Client: The target is an HMA domain-containing protein from the Bacteroidota/Chlorobiota group, possibly just one domain of it. The site covers a strand, nearby loops and part of a helix, and the binder is a nanobody.

Target sequence: MDVLVFKTNVKSKNALRDIQLQLSQIPDILKWNLDLADCDKVLRIETISLSAQKIIDILHTLGFQCEEL

Starting nanobody: QVQLQESGGGLEQAGDSLRLSCAASGLIDDNTIYGWFRQAPGKEREFVAYIFVGSGYTYYTNSVKGRFTISRDNAKNTVYLQMNSLKPEDTAVYYCARLDRSLTEGGRELNIYWGQGTQVTVSS

Backbone model:
Amino acid sequence: MDVLVFKTNVKSKNALRDIQLQLSQIPDILKWNLDLADCDKVLRIETISLSAQKIIDILHTLGFQCEEL
Amino acid sequence: QVQLQESGGGLEQAGDSLRLSCAASGLIDDNTIYGWFRQAPGKEREFVAYIFVGSGYTYYTNSVKGRFTISRDNAKNTVYLQMNSLKPEDTAVYYCARLDRSLTEGGRELNIYWGQGTQVTVSS
């Protein structure tokens, strides 16, 4: 089990909904959250074996910045 | 209500095999995950294996890969852990777990339901 943490520029509930739809399709993700009140919009993911690059690619495809912390 | 009851634990010799069973109840869906965890004396509870109800996909911790197999009987909602080539390091209380993943406004949450545990002891 791994914890992945990213800084993002996700700023709205609509953007979060789009991320939710993509992440829901990945069975390896056990738990995740993004706090819109946080200044860095940190995305935290608990996963079995997913690579950080997979998450970065998803956010980039949706039009967001994503940097592993 | 989710209920989990493990059975099949016991005392084995190194190199032997043992099959654990977990009788599960409660409504399931494609987001449900069943798993086995174990806890040796003085250590934290550790992940052993997962099986995903929706896809049937399985995952194993490295130390058991190739020796242990998780499976599920779809009709009986029973989860199994076949443990082959047992080692003394496999000695632990084995817990069946159900992991329910649910959507929240800010992400996905995980609720874990635990069984009571079954002791597996492997002597050299």

How do they meet?

Consultant: All structures and outcomes here are predictions, with no measured affinities behind them. Numbering is sequential along each chain, not an antibody scheme.

In the binder's CDR3 loop, Gly106 and Arg108 pair backbone to backbone with target Leu34 and Trp32. The backbones of binder Thr104 and Gly107 hydrogen-bond to target Gln20, while binder Glu105 and Glu109 form salt bridges with target Lys13 and Lys31. From CDR2, Tyr50, Phe52 and Tyr59 together cover target Pro27, Asp28, Leu30 and Ile48.

Client: What does the binder mutation Gly107→Phe do in CDR3?

Consultant: It is computed to be unfavorable. Glycine's backbone bonds to target Gln20, whereas the mutant cannot be placed reliably on the target. A ring may be too bulky where the loop runs so close. The starting sequence remains the working design.

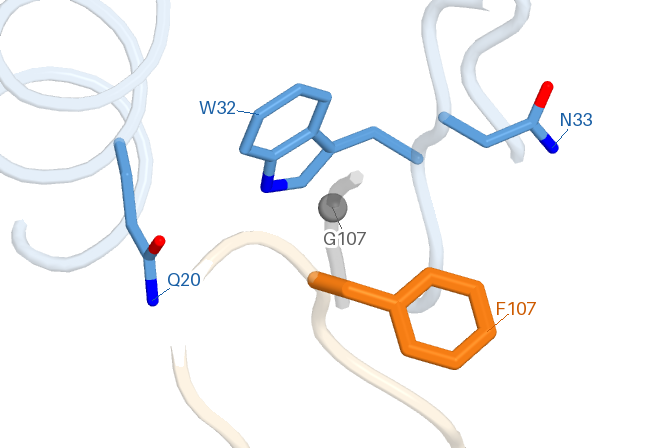
Gly107→Phe, with the old residue in gray, the new side chain in orange, and target Gln20, Trp32 and Asn33 in blue. Throughout, dashed lines are the polar contacts of just the one model drawn; only those that persist from model to model count as bonds in the text.

Client: And Gly107→Ser together with Arg108→Asn?

Consultant: The modelled interaction gets weaker. Besides glycine's bond to target Gln20, the working design has arginine reaching the backbone of target Ile29 and lying along Leu30, Lys31 and Trp32. The mutant has no dependable bound structure. Asparagine may be too short, but its effect cannot be separated from serine's.

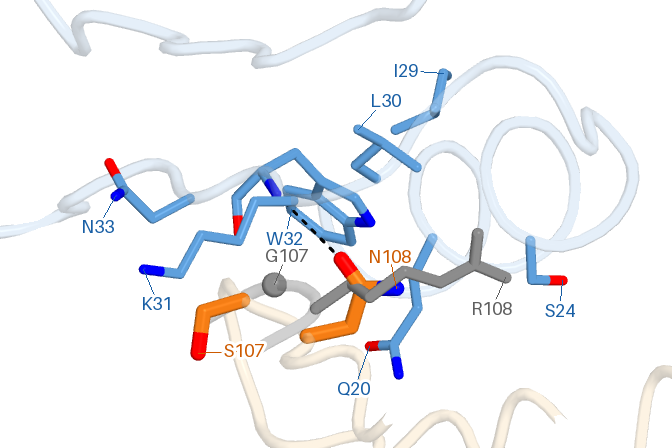
Gly107→Ser and Arg108→Asn beside target Gln20, Ser24 and Ile29 through Asn33.

Client: What about Arg108→Phe alone?

Consultant: That is predicted to be deleterious. The mutant's position is uncertain, but a phenyl ring cannot replace arginine's side-chain hydrogen bond to the backbone of target Ile29, which may explain the loss.

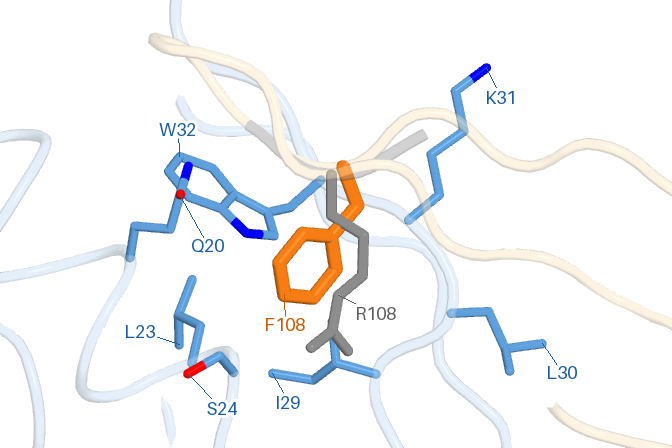
Arg108→Phe among target residues including Leu23, Ile29 and Trp32.

Client: How do Leu103→Tyr and Gly106→Asn fare, both in CDR3?

Consultant: The pair is predicted to be neutral and is not kept. Tyrosine retains leucine's contact with target Gln20 and extends to Ser24, while asparagine simply preserves the backbone bond to target Leu34. Touching more of the helix brings no evident gain here.

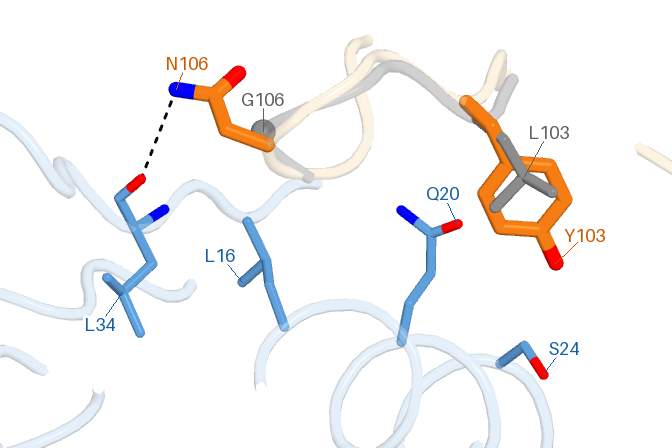
Leu103→Tyr and Gly106→Asn with target Leu16, Gln20, Ser24 and Leu34.

Client: And Gly106→Thr?

Consultant: The modelled interaction gets stronger. The backbone bond to target Leu34 survives, and threonine adds packing against target Leu16 and a hydrogen bond to Asn33. Its methyl and hydroxyl groups seem to suit a spot with one nonpolar and one polar neighbor. Thr106 joins the working design.

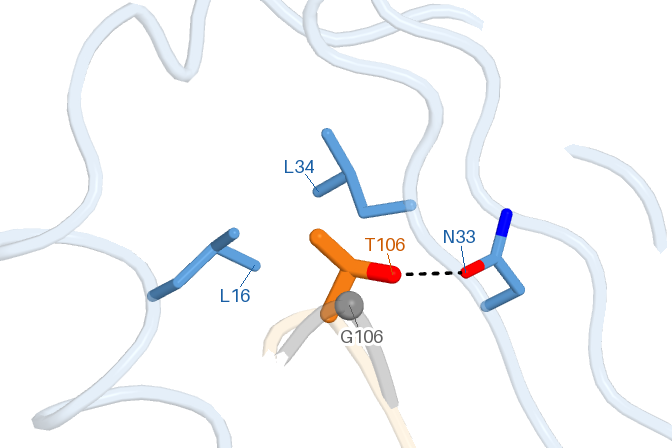
Gly106→Thr next to target Leu16, Asn33 and Leu34.

Client: From there, what of Gly107→Ser with Leu110→Pro, farther along CDR3?

Consultant: They are computed to be strongly unfavorable. In the working design, Gly107 now only grazes target Gln20, Trp32 and Asn33, and Leu110 rests against target Lys31. No trustworthy complex emerges for the mutant. Serine could crowd the interface, proline could distort the loop, or both.

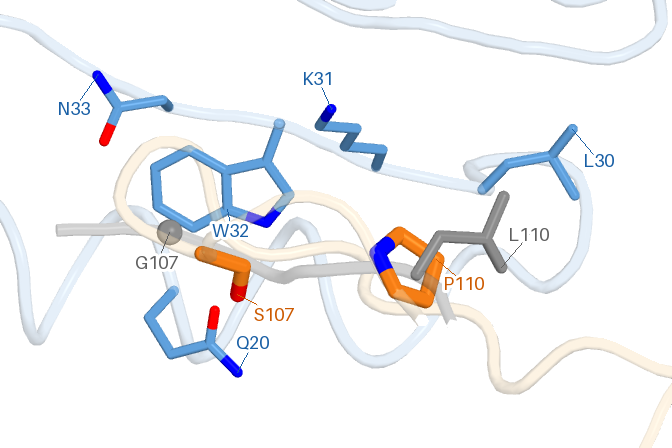
Gly107→Ser and Leu110→Pro overlaid on the earlier design's pose, near target Gln20 and Leu30 through Asn33.

Client: What happens with Thr106→Pro?

Consultant: The modelled interaction gets much weaker. Threonine engages target Leu16, Asn33 and Leu34, while the mutant's contacts are uncertain. Proline has neither a hydroxyl nor a backbone NH, and its ring restricts the chain, so it probably pairs poorly with the target strand.

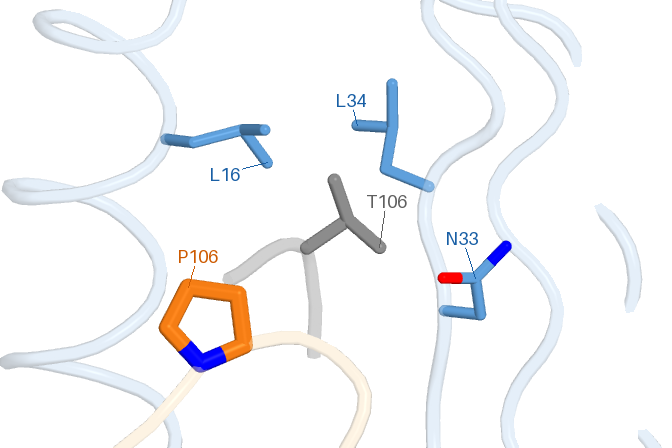
Thr106→Pro superimposed on the earlier design's pose, with target Leu16, Asn33 and Leu34.

Client: And if Thr106→Pro comes with Gly107→Ser?

Consultant: That mutant is predicted to be highly deleterious. It replaces both the threonine that meets target Leu16 and Asn33 and the glycine that skims the strand, and it has no convincing placement. Proline alone already costs a lot, so this says little about serine.

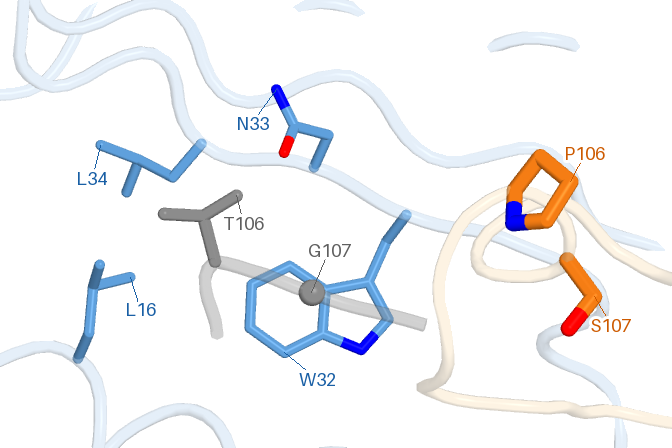
Thr106→Pro and Gly107→Ser laid onto the earlier design's pose, beside target Leu16 and Trp32 through Leu34.

Client: How does Arg108→Gln compare?

Consultant: It is computed to be favorable. Like arginine, glutamine pairs with the backbone of target Trp32, lies against that residue and hydrogen-bonds to the backbone of Ile29. It also bonds to the backbone of target Leu30. Its amide, both a donor and an acceptor, appears well placed for these exposed main-chain groups. The working design takes Gln108.

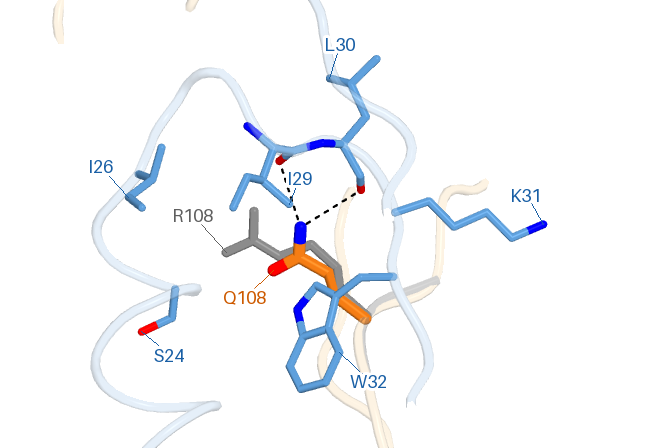
Arg108→Gln with target residues including Ile29, Leu30 and Trp32.

Client: What about Leu99→Phe, near the start of CDR3?

Consultant: The modelled interaction is essentially unchanged. Leucine just brushes target Leu30 and phenylalanine sits more fully against it, but that contact apparently adds too little. Leu99 stays.

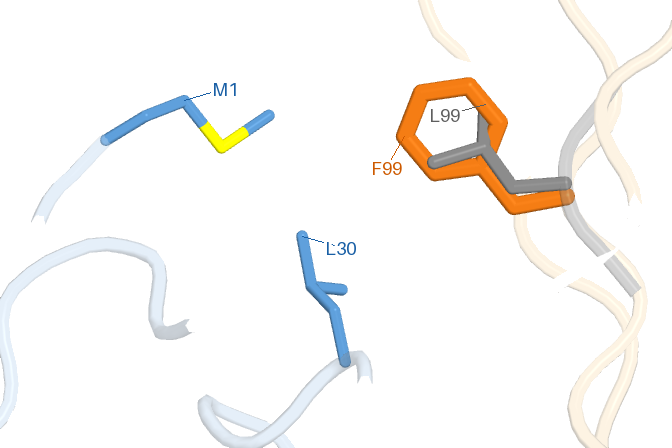
Leu99→Phe near target Met1 and Leu30.

Client: Over in CDR2, what does Phe52→Ser do?

Consultant: It is predicted to be beneficial. Phenylalanine leans on target Pro27, which serine hardly reaches, so the local contact does not explain the gain. Elsewhere, binder Ile33 now meets target Pro27, binder Tyr50 meets target Asp28, and binder Arg101 bonds to the backbone of target Ile26. Removing the ring may let the surrounding loops settle closer. Ser52 is carried forward.

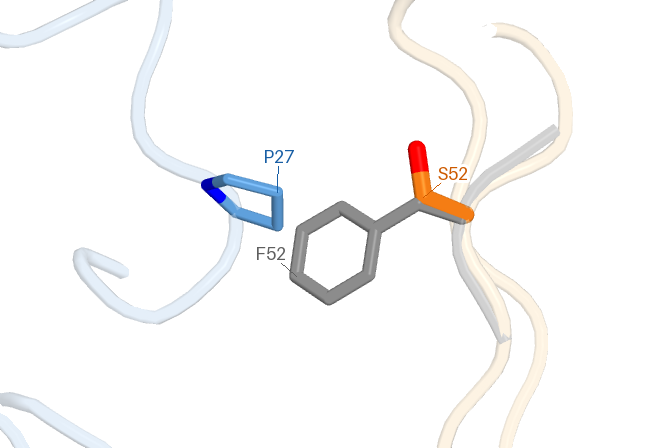
Phe52→Ser beside target Pro27, with the old binder laid onto the new pose.

Client: Back in CDR3, how about Gly107→Leu?

Consultant: This is computed to be very unfavorable. Glycine's backbone bonds to target Gln20 in the working design, and the mutant finds no reliable fit. As with phenylalanine, the likely problem is a lack of room, or a backbone shape that glycine adopts more easily.

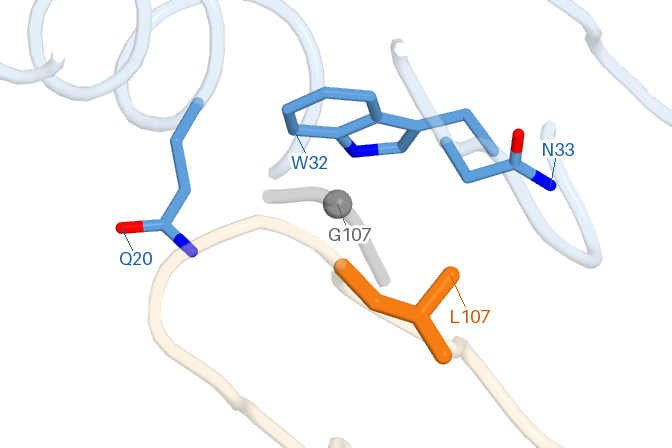
Gly107→Leu with target Gln20, Trp32 and Asn33.

Client: And Gln108→Phe?

Consultant: The modelled interaction becomes far weaker. The backbone pairing with target Trp32 holds, and the residue contacts target Leu23, Ser24, Ile29, Lys31 and Trp32, but glutamine's bonds to the Ile29 and Leu30 backbone vanish. Binder Leu99 gains contact with target Leu30, while binder Tyr50 loses its packing against target Pro27 and Asp28. Broader packing seems a poor trade for those hydrogen bonds.

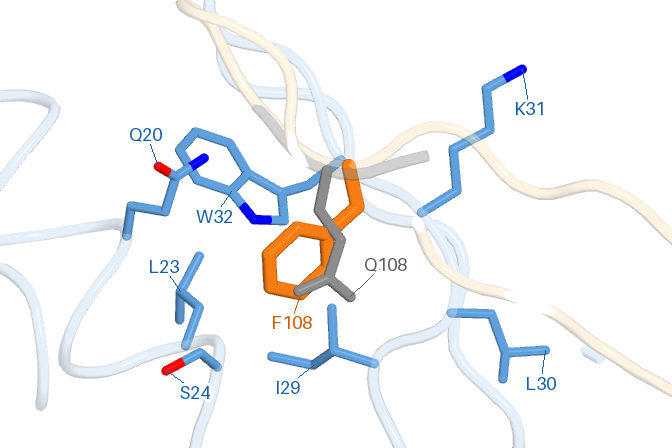
Gln108→Phe amid target Gln20, Leu23, Ser24 and Ile29 through Trp32.

Client: What does Gln108→Asp give?

Consultant: It is predicted to be severely deleterious. Glutamine's bonds to target Ile29 and Leu30 give way to a complex too uncertain to read. Aspartate is shorter, negatively charged and unable to donate side-chain hydrogen bonds, so it is probably a poor partner for backbone carbonyls.

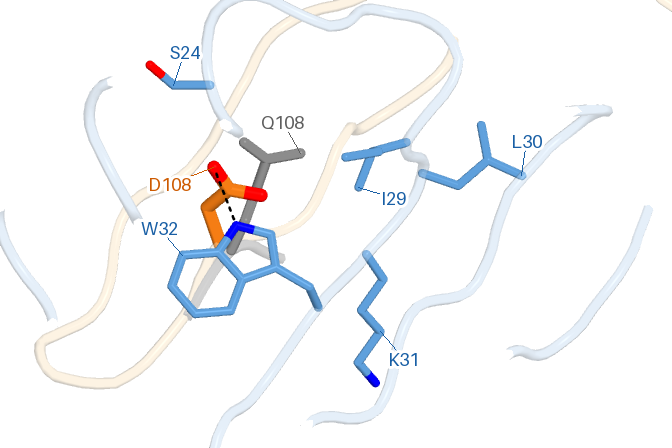
Gln108→Asp near target Ser24 and Ile29 through Trp32.

Client: Suppose Tyr34→Phe in CDR1 is combined with Leu99→Phe?

Consultant: The modelled interaction gets stronger, and both enter the working design. Phe99 lies against target Met1 and Leu30, where leucine only grazes Leu30. Binder residue 34 has no lasting target contact either way, and binder Tyr59 loses its contacts with target Ile48 and Ser49. Leu99→Phe alone is neutral in an earlier background, so the gain could depend on removing the Tyr34 hydroxyl, on the pair, or on Ser52 now being present.

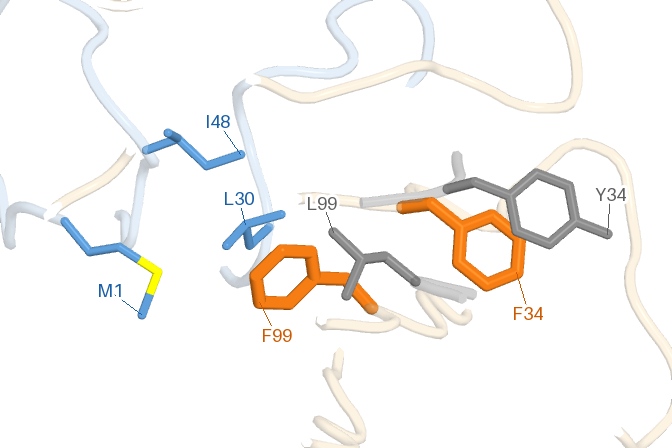
Tyr34→Phe and Leu99→Phe with target Met1, Leu30 and Ile48.

Client: How about Tyr50→Ile in CDR2 with Gly107→Lys?

Consultant: The combination is computed to be highly unfavorable. Tyr50 covers target Pro27, Asp28 and Ile48 and hydrogen-bonds to Asp28, while Gly107 bonds to target Gln20. The mutant has no credible bound arrangement. Isoleucine lacks tyrosine's reach and hydroxyl, and lysine adds bulk at an apparently tight spot, so either could be responsible.

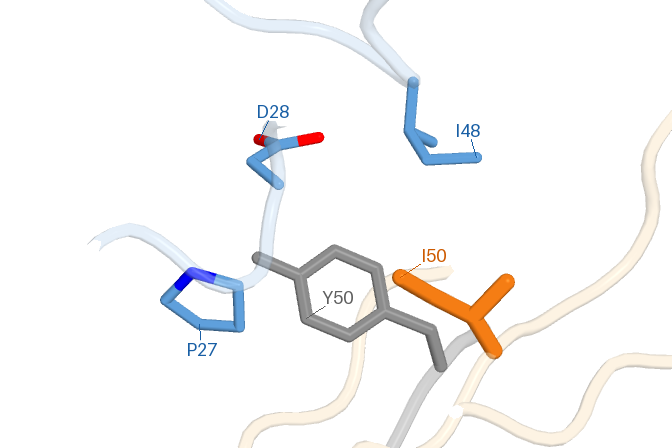
Tyr50→Ile beside target Pro27, Asp28 and Ile48.

Client: And Thr106→Gly with Gln108→Met?

Consultant: Together they are predicted to be deleterious. Both backbone pairings with the strand persist, but glycine gives up target Leu16 and Asn33. Methionine touches target Ile29, Leu30 and Trp32 without glutamine's side-chain hydrogen bonds. Glycine is already the less favored residue at 106, so methionine's share is unclear.

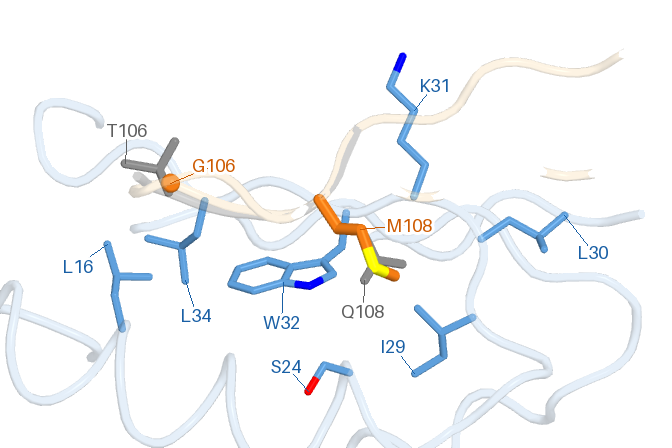
Thr106→Gly and Gln108→Met with target residues including Leu16, Ile29, Leu30, Trp32 and Leu34.

Client: What happens with Gln108→Trp?

Consultant: The modelled interaction weakens greatly. Tryptophan keeps the backbone pairing, hydrogen-bonds to target Gln20 and spreads over Gln20, Leu23, Ser24, Ile29, Lys31 and Trp32, but loses the bonds to the Ile29 and Leu30 backbone. Binder Ile33 and Ser52 also come away from target Pro27, and binder Arg101 loses its bond to target Ile26. The large ring may wedge that part of the interface apart.

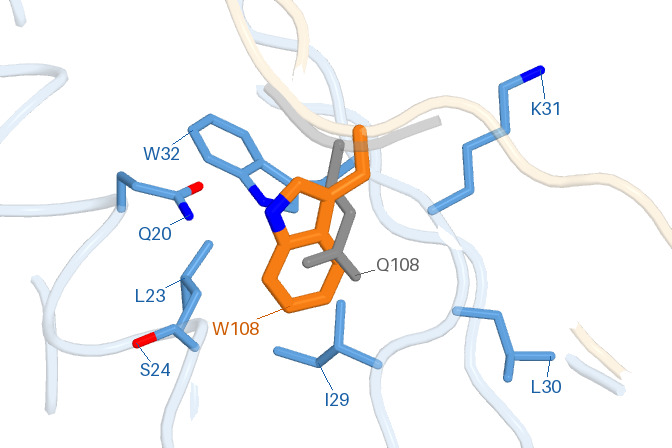
Gln108→Trp among target Gln20, Leu23, Ser24 and Ile29 through Trp32.

Client: Which design comes out best overall?

Consultant: The working design carrying Tyr34→Phe, Phe52→Ser, Leu99→Phe, Gly106→Thr and Arg108→Gln. It is computed to be far more favorable than the start, and its interface is predicted with confidence.

Final sequence: QVQLQESGGGLEQAGDSLRLSCAASGLIDDNTIFGWFRQAPGKEREFVAYISVGSGYTYYTNSVKGRFTISRDNAKNTVYLQMNSLKPEDTAVYYCARFDRSLTETGQELNIYWGQGTQVTVSS

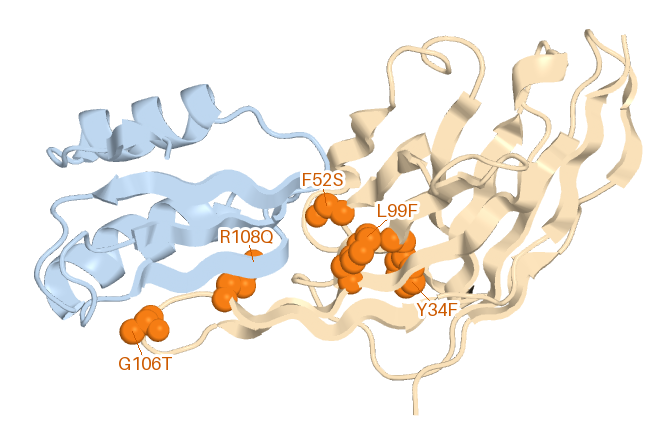
The whole final complex, with the target pale blue, the binder pale orange and the side chains that differ from the start as orange spheres.

Client: So what does this target want from a binder?

Consultant: The predictions favor a CDR3 that pairs its backbone with target Trp32 and Leu34, centered on binder Thr106, Gly107 and Gln108. Position 106 suits a small side chain that can both touch target Leu16 and bond to Asn33. Position 107 does best as glycine, next to target Gln20. Position 108 suits an amide long enough to reach the backbone of target Ile29 and Leu30.

Around that core, the favored design has a small Ser52 by target Pro27, Tyr50 offering a ring and a hydrogen bond to target Asp28, and Phe99 against target Met1 and Leu30, accompanied by binder Phe34. Binder Arg101 bonds to the target's loop backbone, and binder Glu105 and Glu109 keep their salt bridges, though no mutant tests these three.

The predictions argue against proline at 106, bulky residues at 107, and aromatic rings or aspartate at 108. Along this strand, they favor matching the target's backbone hydrogen bonds over simply touching more of its surface.